User: The target is the PI3K-RBD domain of phosphatidylinositol 3-kinase 3 from Dictyostelium discoideum, and the binder is an antibody Fv.

Target sequence: PEFFVIRVHLFKNQTKSLRCANNHTAFSLMTILSEKLKNTTPFDPTQYRFLITGINQYVDPNVPLLSVEYIVEKIKRKGEIDLTMVE

Starting binder: VH: QVQLQQSGPRLVRPSQTLSLTCAISGDSISSGAHDWSWIRQSPSRGLEWLGRTAFDLLGTNYYAVSVKSRITVNPDTSRNQFTLQLNSVTPEDTALYYCARTHDEIIIEFYFEYWGQGTLVTVSS VL: QSALTQPASVSGSPGQSITISCTGTSSDVGNLDQVSWYQQHPDKAPKVLLYDVNKRASGVSSRFSGSKSGNTASLTISGLQAEDQADYHCSSVTGSRLTVFGGGTKLTVL

Here is the predicted structure of the unmutated complex.
């Protein structure tokens, strides 16, 4: 099994690095974040989306991140993958 | 019951390559679930993280800026081990070297739960 | 100069509480969201106490707690005991996900 790493920009200028499997969707990762933050910064994961930082493109919450062309190209070029939680 | 067992020479001459091996038992490096690091410790510098190999789709490795030009960390999945190569050593590279495993979670915590026993490497002529 | 600054030494008496600081010295250390603390007794490898600023590693006593404010993370040891005499190291992660360690703090229990 292989993984890739993303950086998620959260509330209050927090960031978290997530180890993503090939089947992780934006919603599944949002759910994982919501559970980790439930005691400090609770939020409803159904009310948020990821925005690809820098190009301001939303990620469909129900598709694997590896189906997003921008993310695949970033992985191939060994670039940083930055996503921002919005809405 | 994860154990990290280090091996390698304890004396290296200046300008040579320092090579150390970390053998893993109780876990599998090929699972891709963990990152594997080398860390060294000296009285003058304290603990210094040197680099890690991480399993990603393209095999990305991360190295400390201070050694980036001289270091290689490689997994050896067939032997369930990983290695450190540090080129062109000087007496400043004399230190106690540790291998370590990063804790495995989807949200990466960047801390070291399991450590090898340590190998004191002296660089002198 | 380490990217994380710790006092060289601290001391306390049994039963007291002590705090060891870990201050980021550059923007490269980020906002200290992922600070870890290690205890190291002589001739032994470091043992993780805390991660993610304030979360205790498995089996670590609740006498150890962590916090941060601004550029400074803190390890607090309450109810100081003789076996707490050791070196203590903080670590953090840069924006490029590189690990950095502080210079270490020797704790003496009087």

Where does the antibody sit?

Advisor: It covers the target's strands around V5 and S17, nearby loops, and helical residues including I32, K36 and I75. All structures and verdicts on binding here are predictions from a modeled interface and its score, not measurements. Numbering is sequential along each chain. Binder residues carry VH or VL, and unprefixed residues are the target's.

User: What does VH D56N do in CDR-H2?

Advisor: This design is inferior to the start by the score. The aspartate only grazes F3 and F4, and with asparagine the antibody cannot be placed reliably. Such light contacts do not explain the loss.

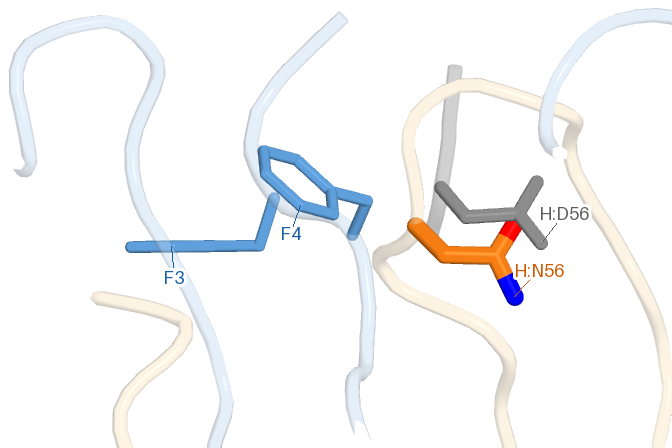
VH D56N beside F3 and F4, with the old side chain gray, the new one orange and target residues blue. In every panel, a dashed line is a polar contact in that particular model; the text counts only contacts that most of the models share.

User: What about VH I108V in CDR-H3?

Advisor: By the score, it is also inferior. The isoleucine lies against V5, S17, L18 and R19, and its backbone hydrogen-bonds with that of S17. Valine yields no dependable model, which suggests that this spot needs isoleucine's extra carbon.

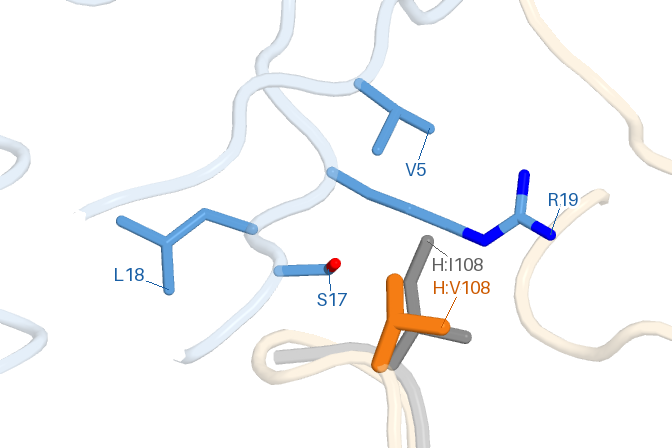
VH I108V with target V5, S17, L18 and R19.

User: How does VH L58S/I107V fare, in CDR-H2 and CDR-H3?

Advisor: The pair is superior by the score and becomes the parent sequence, the base for further mutations. VH L58 rests on I75, K76 and K78, whereas serine just brushes K78. VH I107 contacts K16, L18, I32, L33 and K36, of which valine keeps K16 and K36. Reduced contact does not explain the gain, and neither mutation can be credited alone.

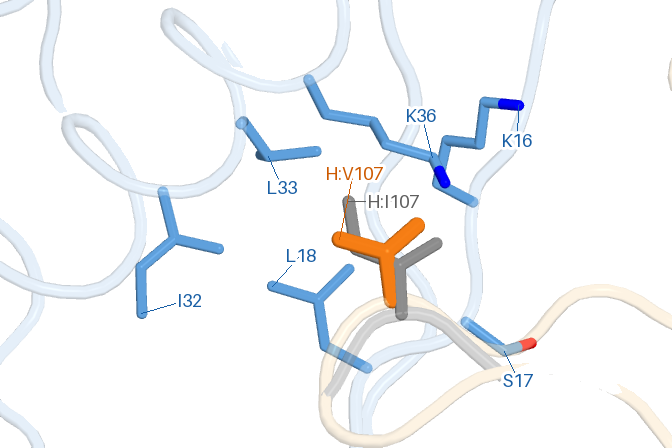
VH I107V with target K16, S17, L18, I32, L33 and K36.

User: And VL Q34E in CDR-L1?

Advisor: It is superior by the score and is carried forward. Glutamine skims T15, while glutamate has no lasting target contact. Elsewhere, VL R97 no longer sits close to the similarly positive R7. That relief, or added negative charge near a basic surface, may account for the gain.

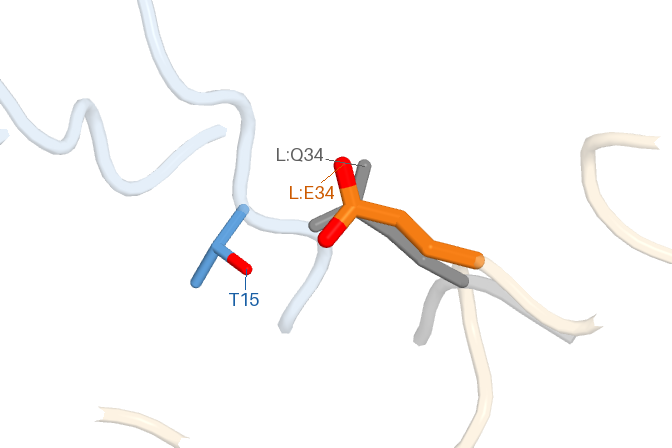
VL Q34E with target T15.

User: What happens with VH D104H in CDR-H3?

Advisor: The design is inferior to the parent sequence by the score. Aspartate has no stable partner here, and histidine leans on R19. However, the salt bridges from VH D35 to R19 and VH E105 to K36 disappear. Negative charge near R19 seems more useful than a ring against it.

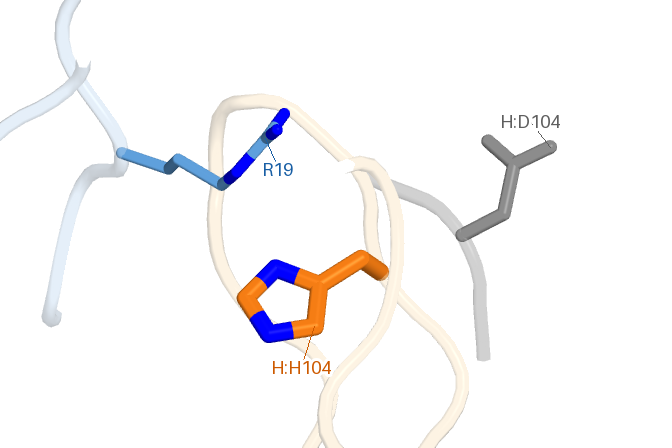
VH D104H with target R19.

User: What does VH V107G do in the same loop?

Advisor: It is far inferior by the score. Valine presses against K16 and K36, whereas glycine hardly reaches S17, L18 and R19. The antibody shifts, gaining salt bridges to R19 but losing one to K36, along with packing on L66 and I75. A nonpolar side chain here probably helps seat the loop.

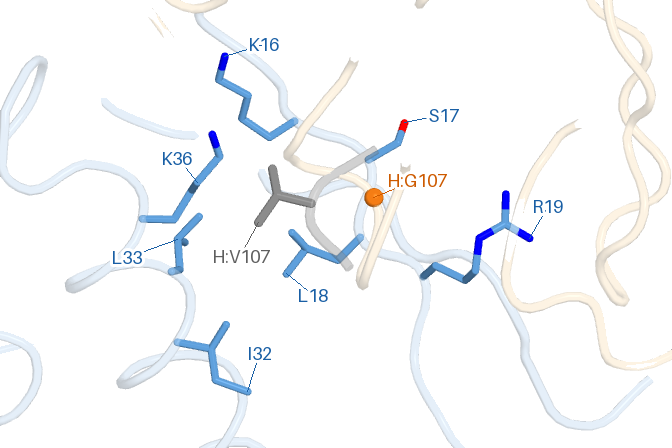
VH V107G with target K16, S17, L18, R19, I32, L33 and K36.

User: How about VH A33S/VL G95L, in CDR-H1 and CDR-L3?

Advisor: The score is about level, so neither mutation is kept. Serine adds a faint touch on F3 to alanine's on R19, and leucine retains glycine's backbone hydrogen bond to R7. VH D104 gains a salt bridge to R19 while VL N31 loses its hydrogen bond to N13, so gains and losses may cancel.

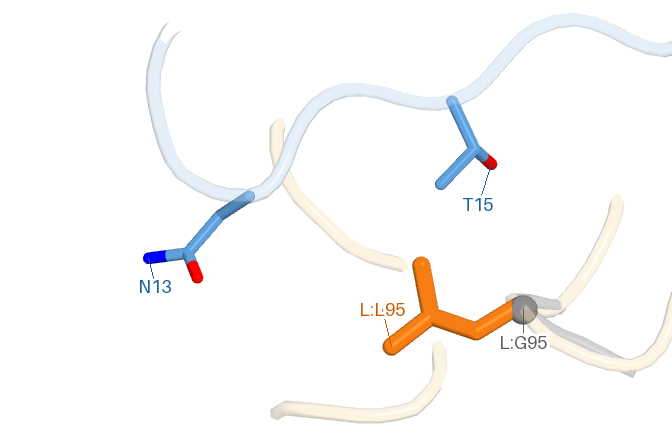
VL G95L with target N13 and T15, the old binder overlaid on the new pose.

User: And VH F55L/I108G, in CDR-H2 and CDR-H3?

Advisor: By the score, this design is far inferior. In the parent sequence, VH F55 rests on F3 and VH I108 fills the space by V5 and S17 through R19. The mutant has no trustworthy pose. Losing the isoleucine is a plausible cause, given the valine result, but the two effects cannot be separated.

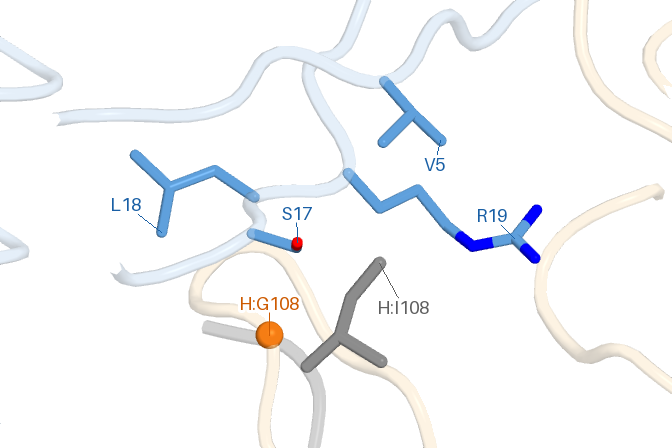
VH I108G with target V5, S17, L18 and R19.

User: What comes of VL R97Y in CDR-L3?

Advisor: It roughly ties with the parent sequence by the score and is not adopted. Both side chains lie against V5, so the ring can apparently stand in for arginine's long stem.

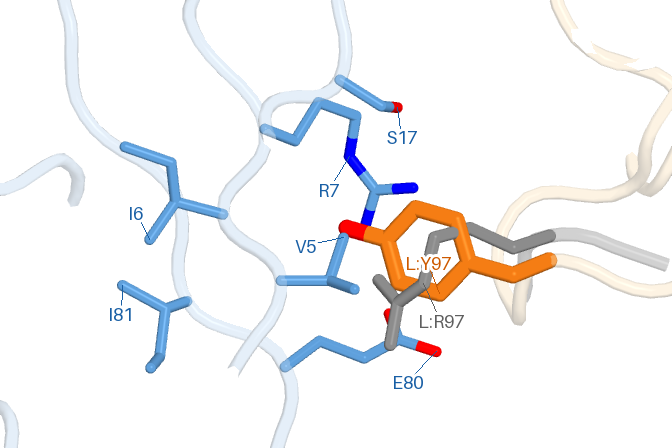
VL R97Y with target V5, I6, R7, S17, E80 and I81.

User: What about VH L57V in CDR-H2?

Advisor: The score is essentially unchanged, and leucine stays. Both residues contact F3 and F4 and pair backbones with F3, while valine trades E2 and L66 for P1 and I75. The backbone pairing may matter more than the exact nonpolar shape.

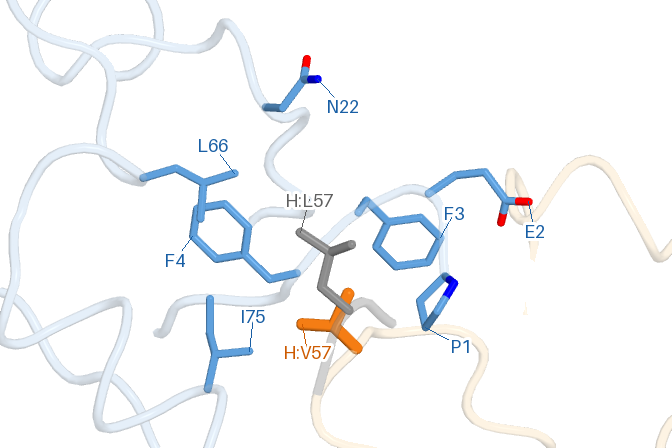
VH L57V with target P1, E2, F3, F4, N22, L66 and I75.

User: How does nearby VH F55M do?

Advisor: It is inferior by the score. Phenylalanine packs against F3, but methionine only skims P1, F3 and R19, and the salt bridge from VH E105 to K36 is lost. A flat aromatic ring likely suits F3 better than a flexible chain does.

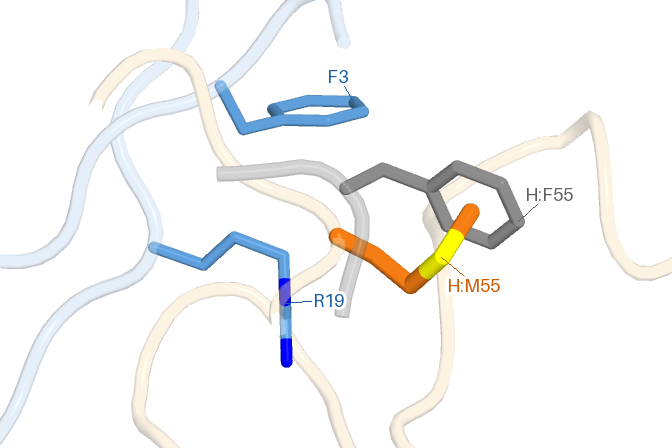
VH F55M with target F3 and R19.

User: And VH S58A, also in CDR-H2?

Advisor: Slightly superior by the score, it becomes the parent sequence. Serine by now sits against I75, while alanine merely grazes I75 and K78. Removing a hydroxyl beside nonpolar I75 may help, though the contacts offer no clear reason.

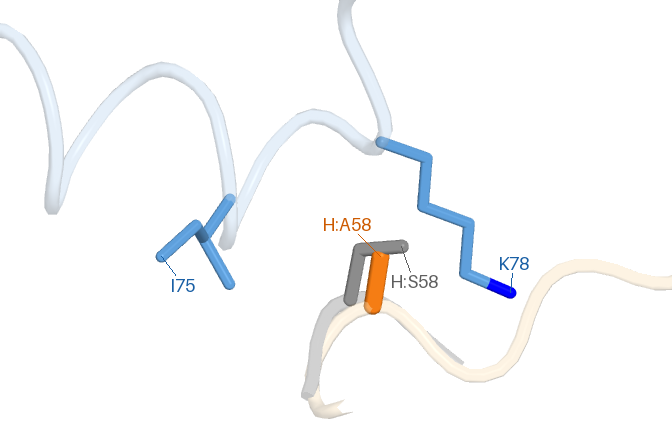
VH S58A with target I75 and K78.

User: What does VH D104H do on this parent sequence?

Advisor: Here it is far inferior by the score. Histidine again settles on R19, where aspartate has no steady contact. VH V107 loses L33, although VL N31 gains contacts with N13. The repeated loss supports a preference for an acid near R19.

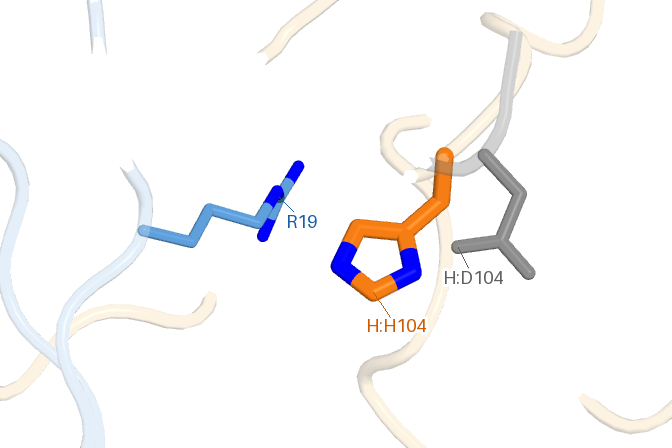
VH D104H with target R19.

User: How about VL R97N in CDR-L3?

Advisor: That design is inferior by the score. Arginine now contacts V5, hydrogen-bonds to S17 and forms a salt bridge with E80, and asparagine keeps only the S17 bond. Since uncharged tyrosine is tolerated in an earlier parent sequence, lost reach and packing may matter more than lost charge.

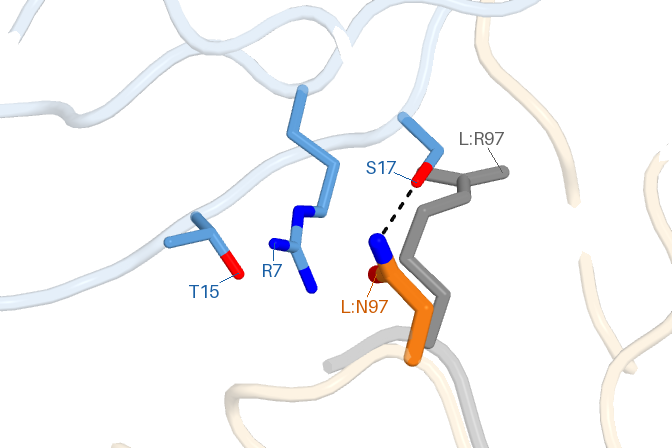
VL R97N with target R7, T15 and S17, the old binder overlaid on the new pose.

User: What happens with VH T60R in CDR-H2?

Advisor: It is superior by the score and is kept. Threonine scarcely reaches K78. Arginine lies along K78, hydrogen-bonds to the backbones of V5 and G79, and forms a salt bridge with E80. Its length and hydrogen-bond donors seem to suit this patch, outweighing the lost bridge from VH E105 to K36.

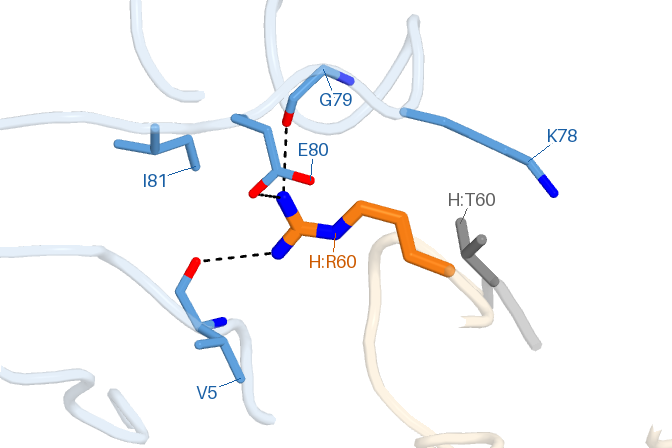
VH T60R with target V5, K78, G79, E80 and I81.

User: And VL G95L on its own?

Advisor: By the score it is superior, and it joins the parent sequence. Glycine now only brushes R7, whereas leucine covers N13, Q14 and T15 and hydrogen-bonds to T15 through its backbone. VL D33 also gains a salt bridge to K16. The added packing probably helps, and the earlier tie may reflect either VH A33S or the different parent sequence.

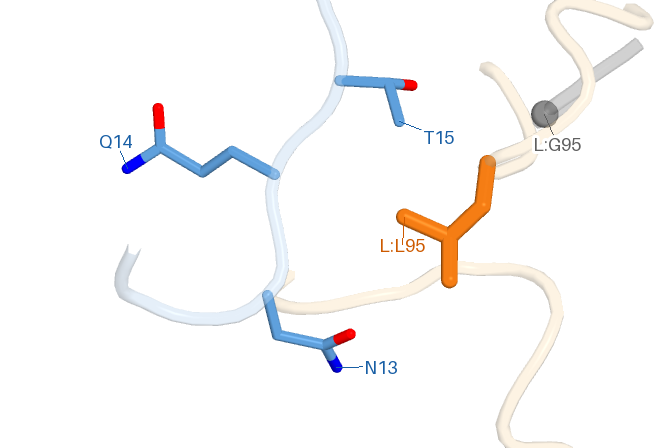
VL G95L with target N13, Q14 and T15.

User: Which design is best overall?

Advisor: The one carrying VH L58A/T60R/I107V and VL Q34E/G95L. It is far superior to the start by the score, and its interface is predicted with confidence.

Final sequence: VH: QVQLQQSGPRLVRPSQTLSLTCAISGDSISSGAHDWSWIRQSPSRGLEWLGRTAFDLAGRNYYAVSVKSRITVNPDTSRNQFTLQLNSVTPEDTALYYCARTHDEIVIEFYFEYWGQGTLVTVSS VL: QSALTQPASVSGSPGQSITISCTGTSSDVGNLDEVSWYQQHPDKAPKVLLYDVNKRASGVSSRFSGSKSGNTASLTISGLQAEDQADYHCSSVTLSRLTVFGGGTKLTVL

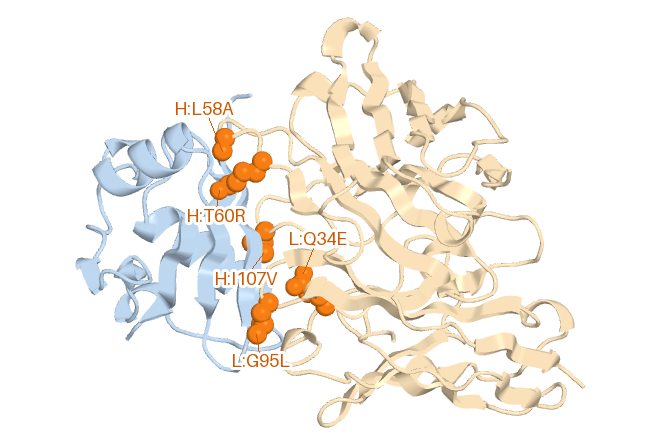
The whole final complex, with the target pale blue, the binder pale orange and side chains that differ from the start as orange spheres.

User: What does this target want from a binder?

Advisor: The predictions favor a CDR-H3 that pairs backbones with the target's strand, through VH I106 at R19 and VH I108 at S17. They prefer the full isoleucine at VH 108 and a nonpolar side chain such as valine at VH 107. Around this core, acids meet the target's bases: VH D35 and VH D104 at R19, VH E109 at K36, and VL D33 at K16. Glutamate is also preferred at VL 34, despite lacking a steady contact.

In CDR-H2, they favor an aromatic ring at VH 55, aspartate at VH 56, and leucine or valine at VH 57, paired with the F3 backbone. A small residue suits VH 58, and arginine at VH 60 reaches toward G79 and E80. In CDR-L3, they favor a large side chain at VL 97 and, in the final setting, leucine at VL 95 against N13 through T15.

For predicted binding, the changes to avoid are shrinking VH I108, placing glycine at VH 107, swapping VH D56 for asparagine or VH D104 for histidine, removing the ring of VH F55, and shortening VL R97 to asparagine.